An exposed β-strand edge poses a chemical problem with two parts: its backbone needs hydrogen-bond partners, and the greasy and charged side chains around it each need a suitable neighbour. The target here, an 8-oxo-dGTP diphosphatase from Bacillota, presents such an edge to a 93-residue minibinder.

Target sequence: MIKVVAAVIRRGQKILICRRPEGKNLAGYWEFAGGKVEEGESKRQALVRECREELGITLSVGAEIFRAVHDYPQYSVDISFFDCTICEGQPVAKEHSRIEWVGADELKDYQFCPADGDLIEILSRGQSGI

Starting binder: QKDKDTTTYKMIITQGDNILTFIMKLIKKKGKRKGIVKVRDEKTGKIIFIYKFNPDLDSKEEVKPYILEIYREFAEEFDDTSPIRKMELEKLN

The two are predicted to dock like this:
């Protein structure tokens, strides 16, 4: 079981989305910033670390809003998504090919990794409390 | 129309000022098992958390401790040491 965290970073009515870089699996697909949880750190610590590395920002990490387990032939992924805002810094695409601020109603216009499809549906529908 | 392959459980957890309703659906179709939990904050009436997983759960005796585990992970950041005052597991079908 691989534990992964991802940030739904909000600023006003916009959500930050990131395009996977060239030379990686699913290059050009969109995703939320995040990564694997390392030994000895919490999910929230991992998320703060990953977003500093990928975007040059310090997150304020809020509530976990969505979690999903995906089983693949050789491993399973347990991914947690957190509502976040930016505490410090301006996001820069340090590892992604592009980053965009988009409205929730615009999310369906982007090609996301298949594992994110349920979350995109939830966010674009404006589910209560999320 | 109720799906015969779907079992729904409801559990209310009260701790401190938190009153959370967990609705868990366990779906068994064509040899596959899927689970979804939605958590409603009763103070606001809003769904605040959704968890999709692949369950190996067949009874109330297995479901209750599983929901409690989800709650403890979800509430970890709250740093609330108040005792859990109310845990009622109800099978809705």
């Amino acid at each position: 079981m691989i534990k992964v965290v991802a940030a739904v970073i909000r600023r006003g009515q916009k959500i930050l989305i990131c395009r996977r870089p060239e030379g990686k699996n699913l290059a050009g697909y969109w995703e939320f910033a995040g990564g694997k949880v390392e030994e000895g750190e919490s999910k929230r610590q991992a998320l703060v670390r990953e977003c500093r590395e990928e975007l040059g920002i310090t997150l304020s990490v809020g509530a976990e809003i969505f979690r999903a387990v995906h089983d693949y032939p050789q491993y399973s992924v347990d991914i947690s998504f957190f509502d976040c805002t930016i505490c410090e810094g301006q996001p820069v695409a340090k590892e992604h090919s592009r980053i965009e601020w988009v409205g929730a109603d615009e999310l369906k216009d982007y090609q996301f990794c298949p594992a994110d499809g349920d979350l995109i549906e939830i966010l674009s529908r404006g589910q209560s409390g999320i | 129309q109720k799906d015969k392959d779907t079992t729904t459980y409801k559990m209310i957890i009260t701790q401190g000022d938190n009153i959370l309703t967990f609705i868990m659906k366990l779906i068994k179709k064509k040899g596959k098992r899927k689970g979804i939990v939605k958590v409603r904050d009763e103070k606001t009436g809003k769904i605040i958390f959704i968890y999709k997983f692949n369950p190996d759960l067949d009874s109330k005796e297995e479901v209750k401790p599983y929901i409690l585990e989800i709650y403890r992970e979800f509430a970890e950041e709250f740093d609330d040491t108040s005792p859990i005052r109310k845990m009622e597991l109800e099978k809705l079908n």

Nothing here is measured in a lab: the structures are predictions, and each effect is judged by a computed score.

At the start, I50 and K52 in the binder's fourth strand pair with the backbone of target I65, R67 and V69. From the binder's helix, E73 and E77 form salt bridges with target R67 and R44, respectively. Each variant is built on the best design so far, the incumbent, and compared with it. Residues belong to the binder unless marked as the target's.

## Variant 1

What follows from K46M and K52R in the pairing strand, with E77N in the helix?

The variant is predicted to bind worse. M46 gives up lysine's contacts with target S128 and G129, and the short, neutral N77 loses the bridge to target R44. R52 still bridges to target D118, but its backbone bonds move from target R67 and V69 to V69 and D71. The pose shifts and F49 loses most of its contacts, which new ones with target I130 apparently cannot repay.

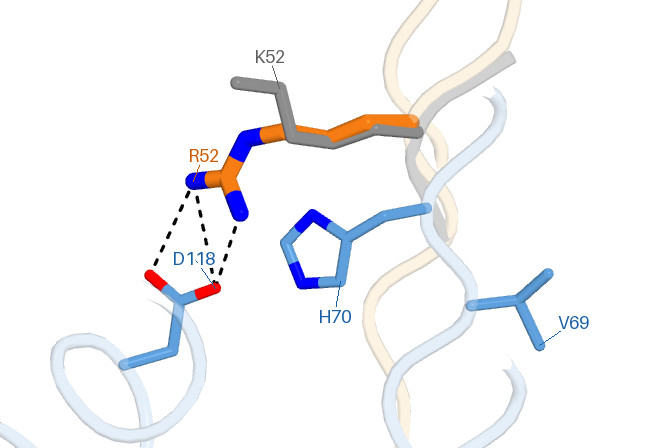
K52R near target V69, H70 and D118, with the old binder overlaid on the new pose (old side chain gray, new orange, target blue). Here and below, any dashes link polar atoms that lie close in one sampled model; the discussion ignores those that don't recur across predictions.

## Variant 2

How does the binder respond when I47V, I50V and E77A shorten three side chains?

These swaps are expected to hurt. V47 stays peripheral, and V50 keeps its backbone bonds and its contacts with target F66 and I122. A77 cannot bridge to target R44, a plausible cause, although K46 also slips off target G129.

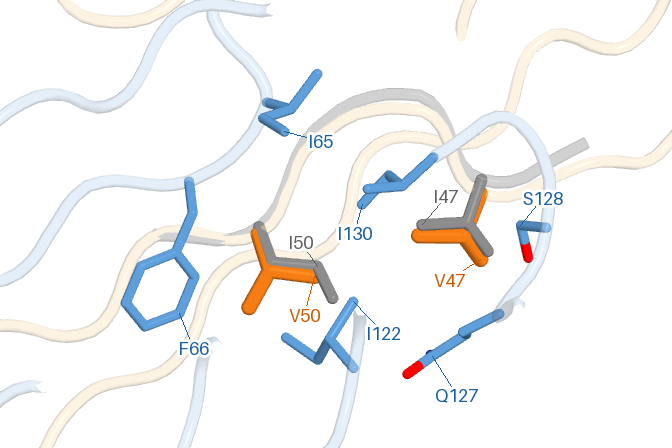
I50V and I47V beside target F66, I122, S128 and I130.

## Variant 3

What if I47N, F74N and E77Q put amides into the strand and helix?

The result is far inferior by the score, and the binder cannot be placed reliably. Q77 lacks the charge that paired with target R44. I47 and F74 only grazed the target, so their replacements may instead disturb the binder's own fold.

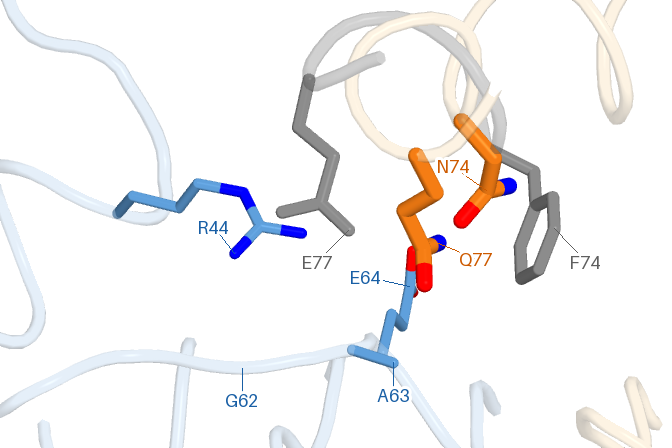
E77Q and F74N overlaid on the earlier pose, near target R44 and E64.

## Variant 4

What happens when I47V accompanies Y51G, which strips a ring from the pairing strand?

Predicted binding is about the same, and the starting design remains the incumbent. Y51 lay against target R67 and V69, whereas glycine hardly reaches that arginine. New contacts may compensate: F53 meets target R67, I50 reaches target I130, and V47 forms a backbone bond with target G129.

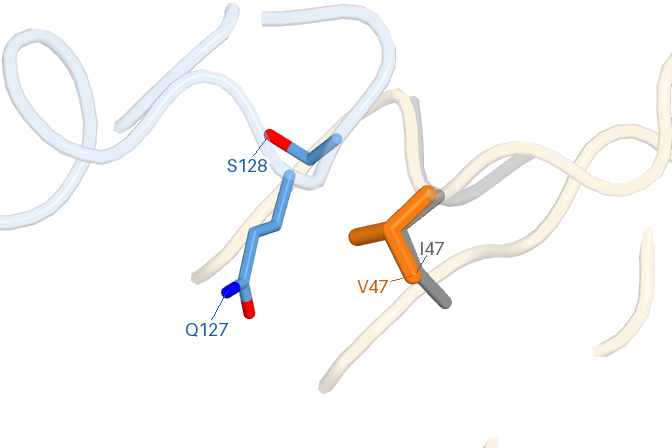
I47V beside target Q127 and S128.

## Variant 5

What is the effect of I50L in the strand together with E73N in the helix?

The pair is expected to hurt greatly, leaving no dependable pose. N73 removes the charge facing target R67, and leucine moves the branch point of the side chain that met target F66 and I122. Either could contribute.

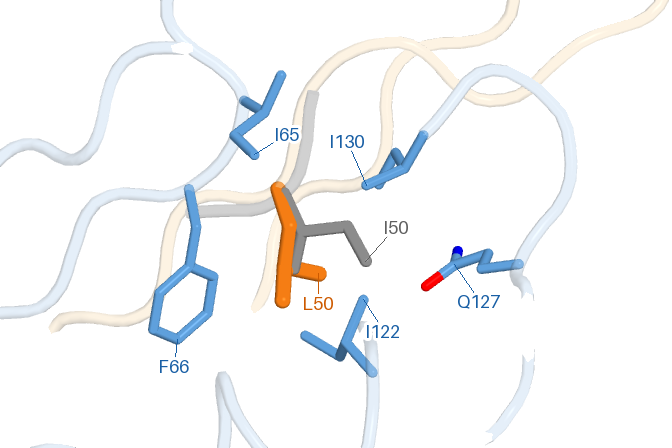
I50L overlaid on the earlier pose, near target I65, F66 and I122.

## Variant 6

How do the neighbouring strand swaps I50W and Y51L fare?

This variant is predicted to bind much worse. W50 keeps isoleucine's partners, but L51 loses target V69, K52 loses target F66, and K46 leaves target S128 and G129. The bulky indole may fit only at its neighbours' expense.

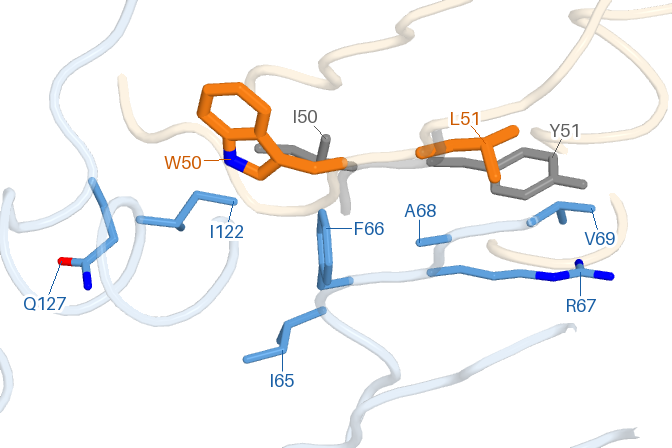
I50W and Y51L with target F66, R67, V69 and I122.

## Variant 7

What does Y51G do when combined with K52L?

The combination is predicted to bind better and becomes the incumbent. L52 gives up the salt bridge to target D118 but still touches that residue and target F66, keeps the backbone bonds, and adds target A68. With the tyrosine gone, F53 settles against target R67 and V69, and I50 reaches target I130.

Y51G brought no net gain alongside I47V, which suggests that a nonpolar side chain at 52 suits the patch at target F66 and A68. Leucine is not tested alone, however, and both swaps carry forward.

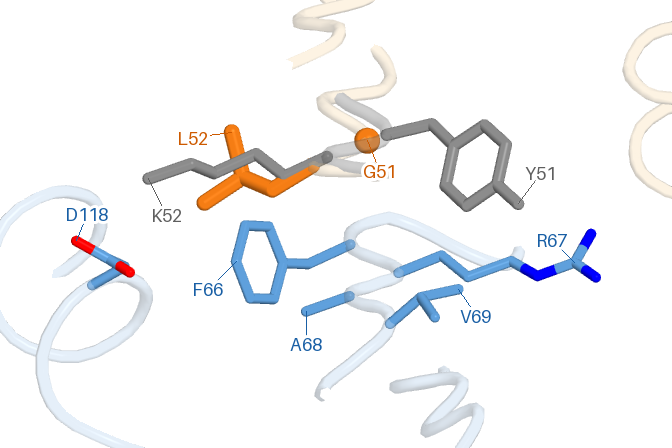
K52L and Y51G with target F66, R67, A68, V69 and D118.

## Variant 8

On this new background, what comes of I50V and E77A?

They are expected to hurt. V50 no longer reaches target I130. A77 still touches target A63, but loses both the hydrogen bond to its backbone and the bridge to target R44. E73 also sits close to the like-charged target E64, so poorer electrostatics may explain the decline.

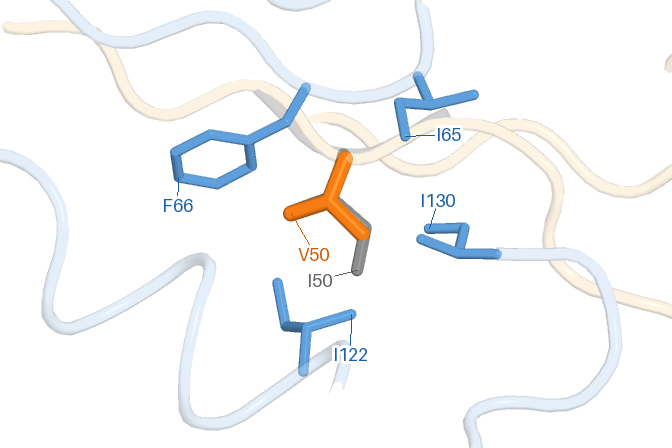
I50V among target I65, F66, I122 and I130.

## Variant 9

What if I47L, I50W and L52F reshape the strand's hydrophobic side chains?

The variant is far inferior by the score. Both aromatics keep their predecessors' partners, but L47 trades a backbone bond with target G129 for contact with target I130. K46 also loses target G129, and E77 its bond to target A63. Crowding is a possible cause, since touching the same residues need not mean fitting them equally well.

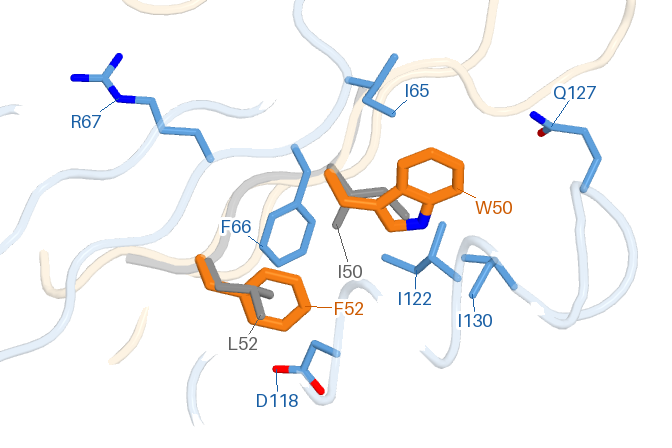
I50W and L52F near target F66, D118, I122 and I130.

## Variant 10

How do F49V and I50S, in the middle of the strand, affect the design?

It is predicted to bind far worse, with no trustworthy placement. F49 spanned target E64 through R67, and I50 met target F66, I122 and I130. A small valine and a polar serine probably leave too little nonpolar surface to bury there.

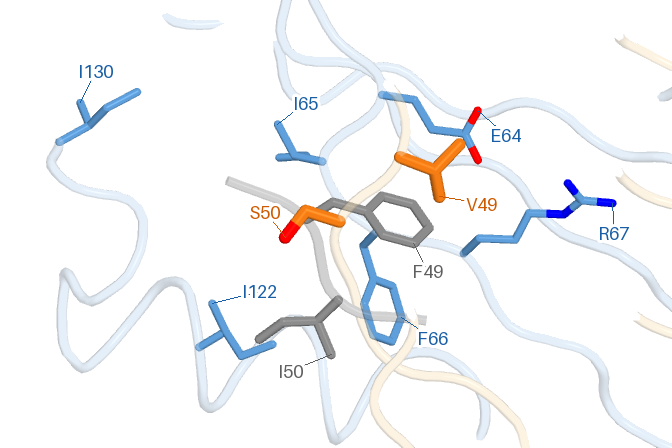
I50S and F49V with target E64, F66, R67 and I122.

## Variant 11

What results from I48V in the strand and N54D in the loop after it?

The swaps are expected to hurt badly. Position 48 skims the same target residues as before. N54, however, hydrogen-bonded to target D71 and the backbone of target V69. Aspartate lacks the amide's donor group and puts a negative charge beside target D71, making it the likelier cause.

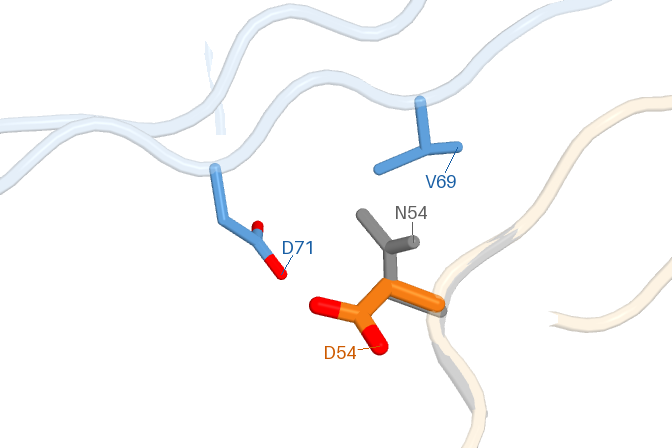
N54D beside target V69 and D71.

## Variant 12

Suppose I50L and L52I exchange the strand's isomers while E77L makes the helix greasier. What follows?

The variant is predicted to bind much worse. L50 loses target I130, and I52 loses target A68. L77 rests against target R44 without pairing with its charge, while E73 loses its bridge to target R67 and nears target E64. Both shape and charge matching appear to suffer.

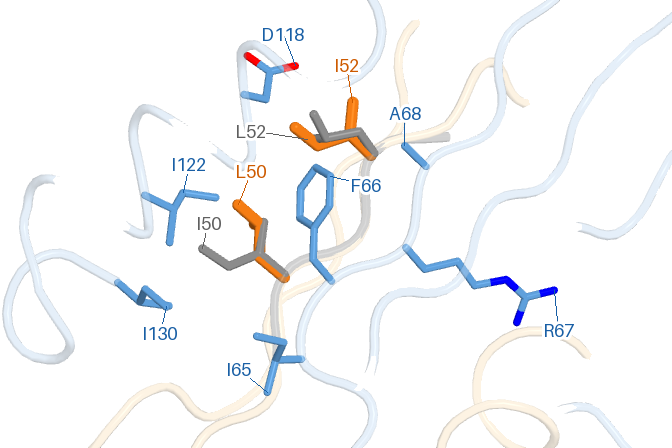
I50L and L52I with target F66, A68, D118, I122 and I130.

## Variant 13

Where do K46A and I50V in the strand, plus E76M in the helix, leave the design?

It is inferior by the score. A46 only brushes target S128 and G129, and V50 falls short of target I130. M76 loses the salt bridge that E76 makes with target R44 in the incumbent, and E77 loses its bond to target A63. The costs cannot be separated.

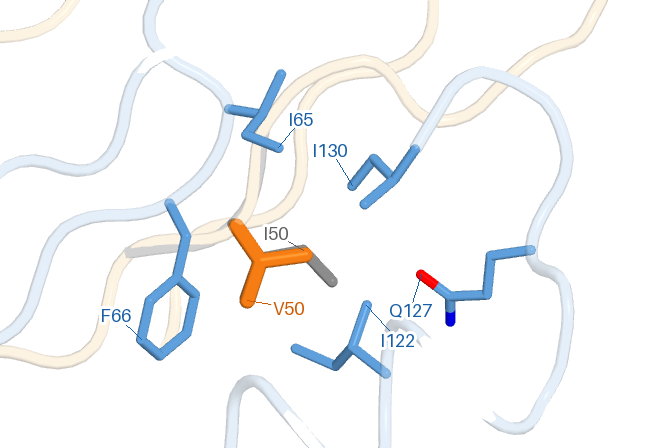
I50V near target F66, I122, Q127 and I130.

## Variant 14

What about F74W in the helix, with the loop swaps D56T and T81Y?

This set is expected to help, and all three swaps enter the incumbent. F74 only grazed target E64, whereas W74 hydrogen-bonds to its backbone, something an indole NH can do and a phenyl ring cannot. E77 meanwhile loses its bond to target A63. The tryptophan bond is a plausible reason for the gain, but the loop positions, which hold no lasting target contact before or after, may act indirectly.

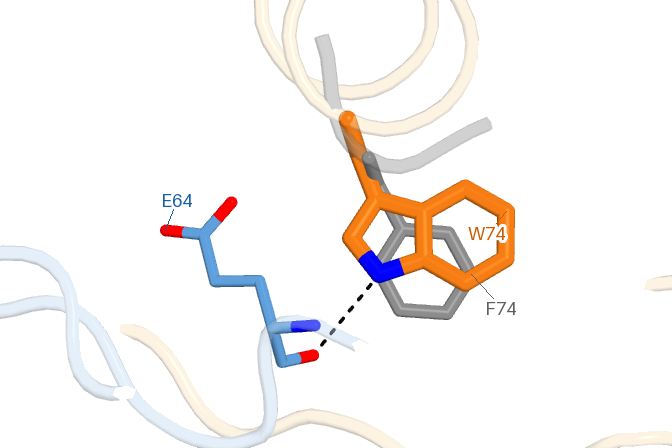
F74W beside target E64.

## Variant 15

How does the design take F22R in the second strand, K38V in the third and E77Q in the helix?

It is predicted to bind far worse, and its placement becomes uncertain. Q77 removes a charge facing target R44. Neither F22 nor K38 had a regular target partner, so any effect of theirs may run through the binder's fold.

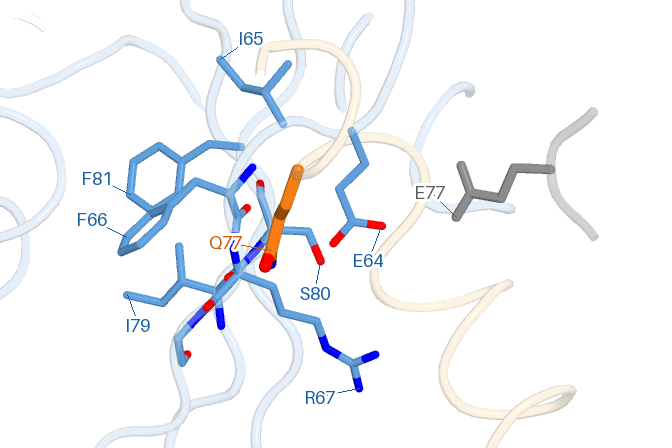
E77Q overlaid on the earlier pose, with target E64 through A68 and I79 through F81.

## Variant 16

What happens when N18E and F22R add charges to the second strand?

The pair is expected to hurt severely, and no reliable complex emerges. Contacts do not explain this, since neither original residue engages the target. F22 may support the binder's core, where arginine would be costly to bury.

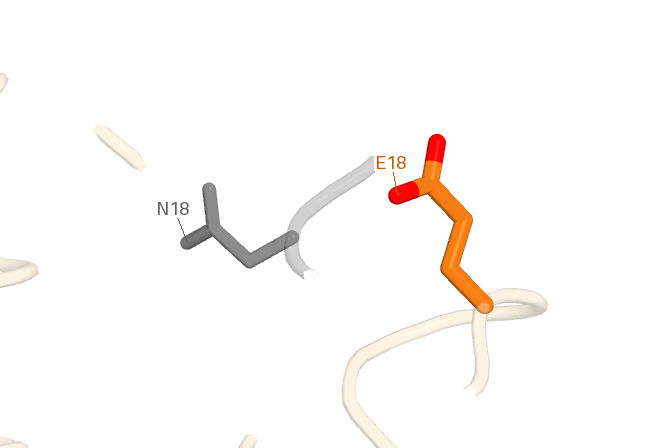
N18E overlaid on the earlier pose, with no target residue near enough to draw.

## Variant 17

And if F22R comes with I48L and I50V in the pairing strand?

The variant is far inferior by the score, again without a credible pose. The swaps at 48 and 50 are chemically mild. Suspicion falls on F22R, common to these three variants, although it never appears alone.

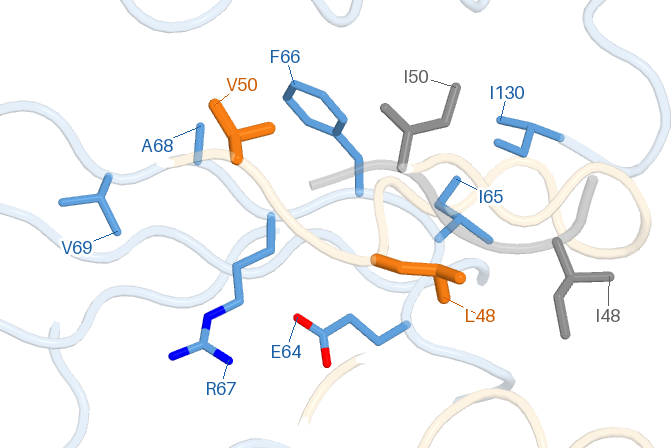
I50V and I48L overlaid on the earlier pose, near target E64, I65, F66 and I130.

## Variant 18

What do the more polar rings of F49Y in the strand and F78H in the helix bring?

They are expected to hurt greatly, and the pose is unresolved. Y49 adds a hydroxyl where phenylalanine lay along target E64 through R67. F78 had no consistent target contact, so histidine might upset internal packing instead.

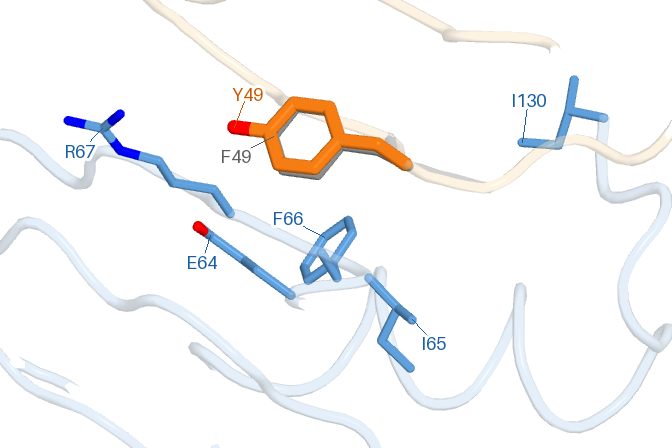
F49Y with target E64, I65, F66 and R67.

## Variant 19

How does I50V fare alongside V37I in the third strand?

Predicted binding is essentially unchanged, and the incumbent stays. Position 37 remains out of contact, while V50 loses target I130 but keeps its backbone bonds and target F66 and I122. Unless I37 compensates, valine is tolerated here, which suggests that earlier losses involving I50V owe more to its companion swaps.

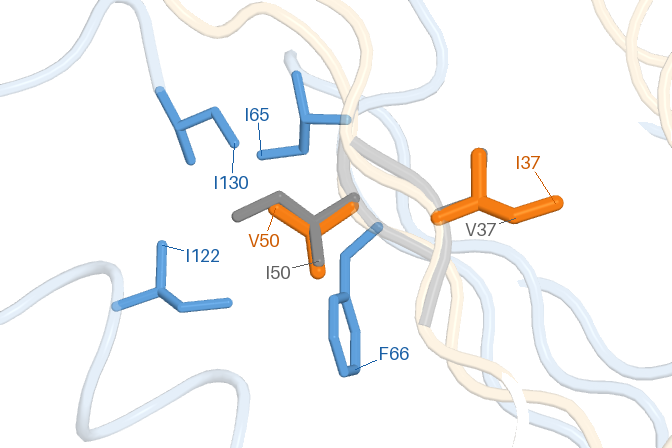
I50V and V37I, shown with target I65, F66, I122 and I130.

## What the target wants

The best design overall is variant 14, which carries Y51G, K52L, D56T, F74W and T81Y. It is predicted to bind far better than the start, and its interface is modelled with confidence.

Final binder: QKDKDTTTYKMIITQGDNILTFIMKLIKKKGKRKGIVKVRDEKTGKIIFIGLFNPTLDSKEEVKPYILEIYREWAEEFDDYSPIRKMELEKLN

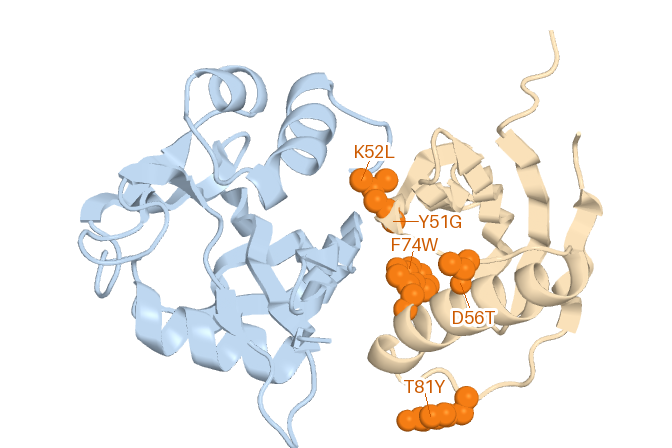
The final complex, with the target pale blue, the binder pale orange and side chains that differ from the start as orange spheres.

The predictions favor a strand that pairs with target I65, R67 and V69 through binder positions 50 and 52, with medium-sized aliphatic side chains at both. Isoleucine, or apparently valine, suits 50 against target F66 and I122, and leucine suits 52 against target F66 and A68. Phenylalanines at 49 and 53 cover the target strand, with glycine at 51 seemingly leaving room for F53, while K46 and I47 hold the target's tail.

Around that strand, they favor matched polar groups: an amide at 54 for target D71, acids at 73 and 77 for target R67 and R44, and tryptophan at 74 for the backbone of target E64.

Because the swaps come in groups, the warnings are inferences. The predictions argue against tryptophan, leucine or serine at 50, replacing F49, placing an acid at 54, neutralizing the helix's interface glutamates, and putting polar residues at F22 or F78, which may support the fold from outside the interface.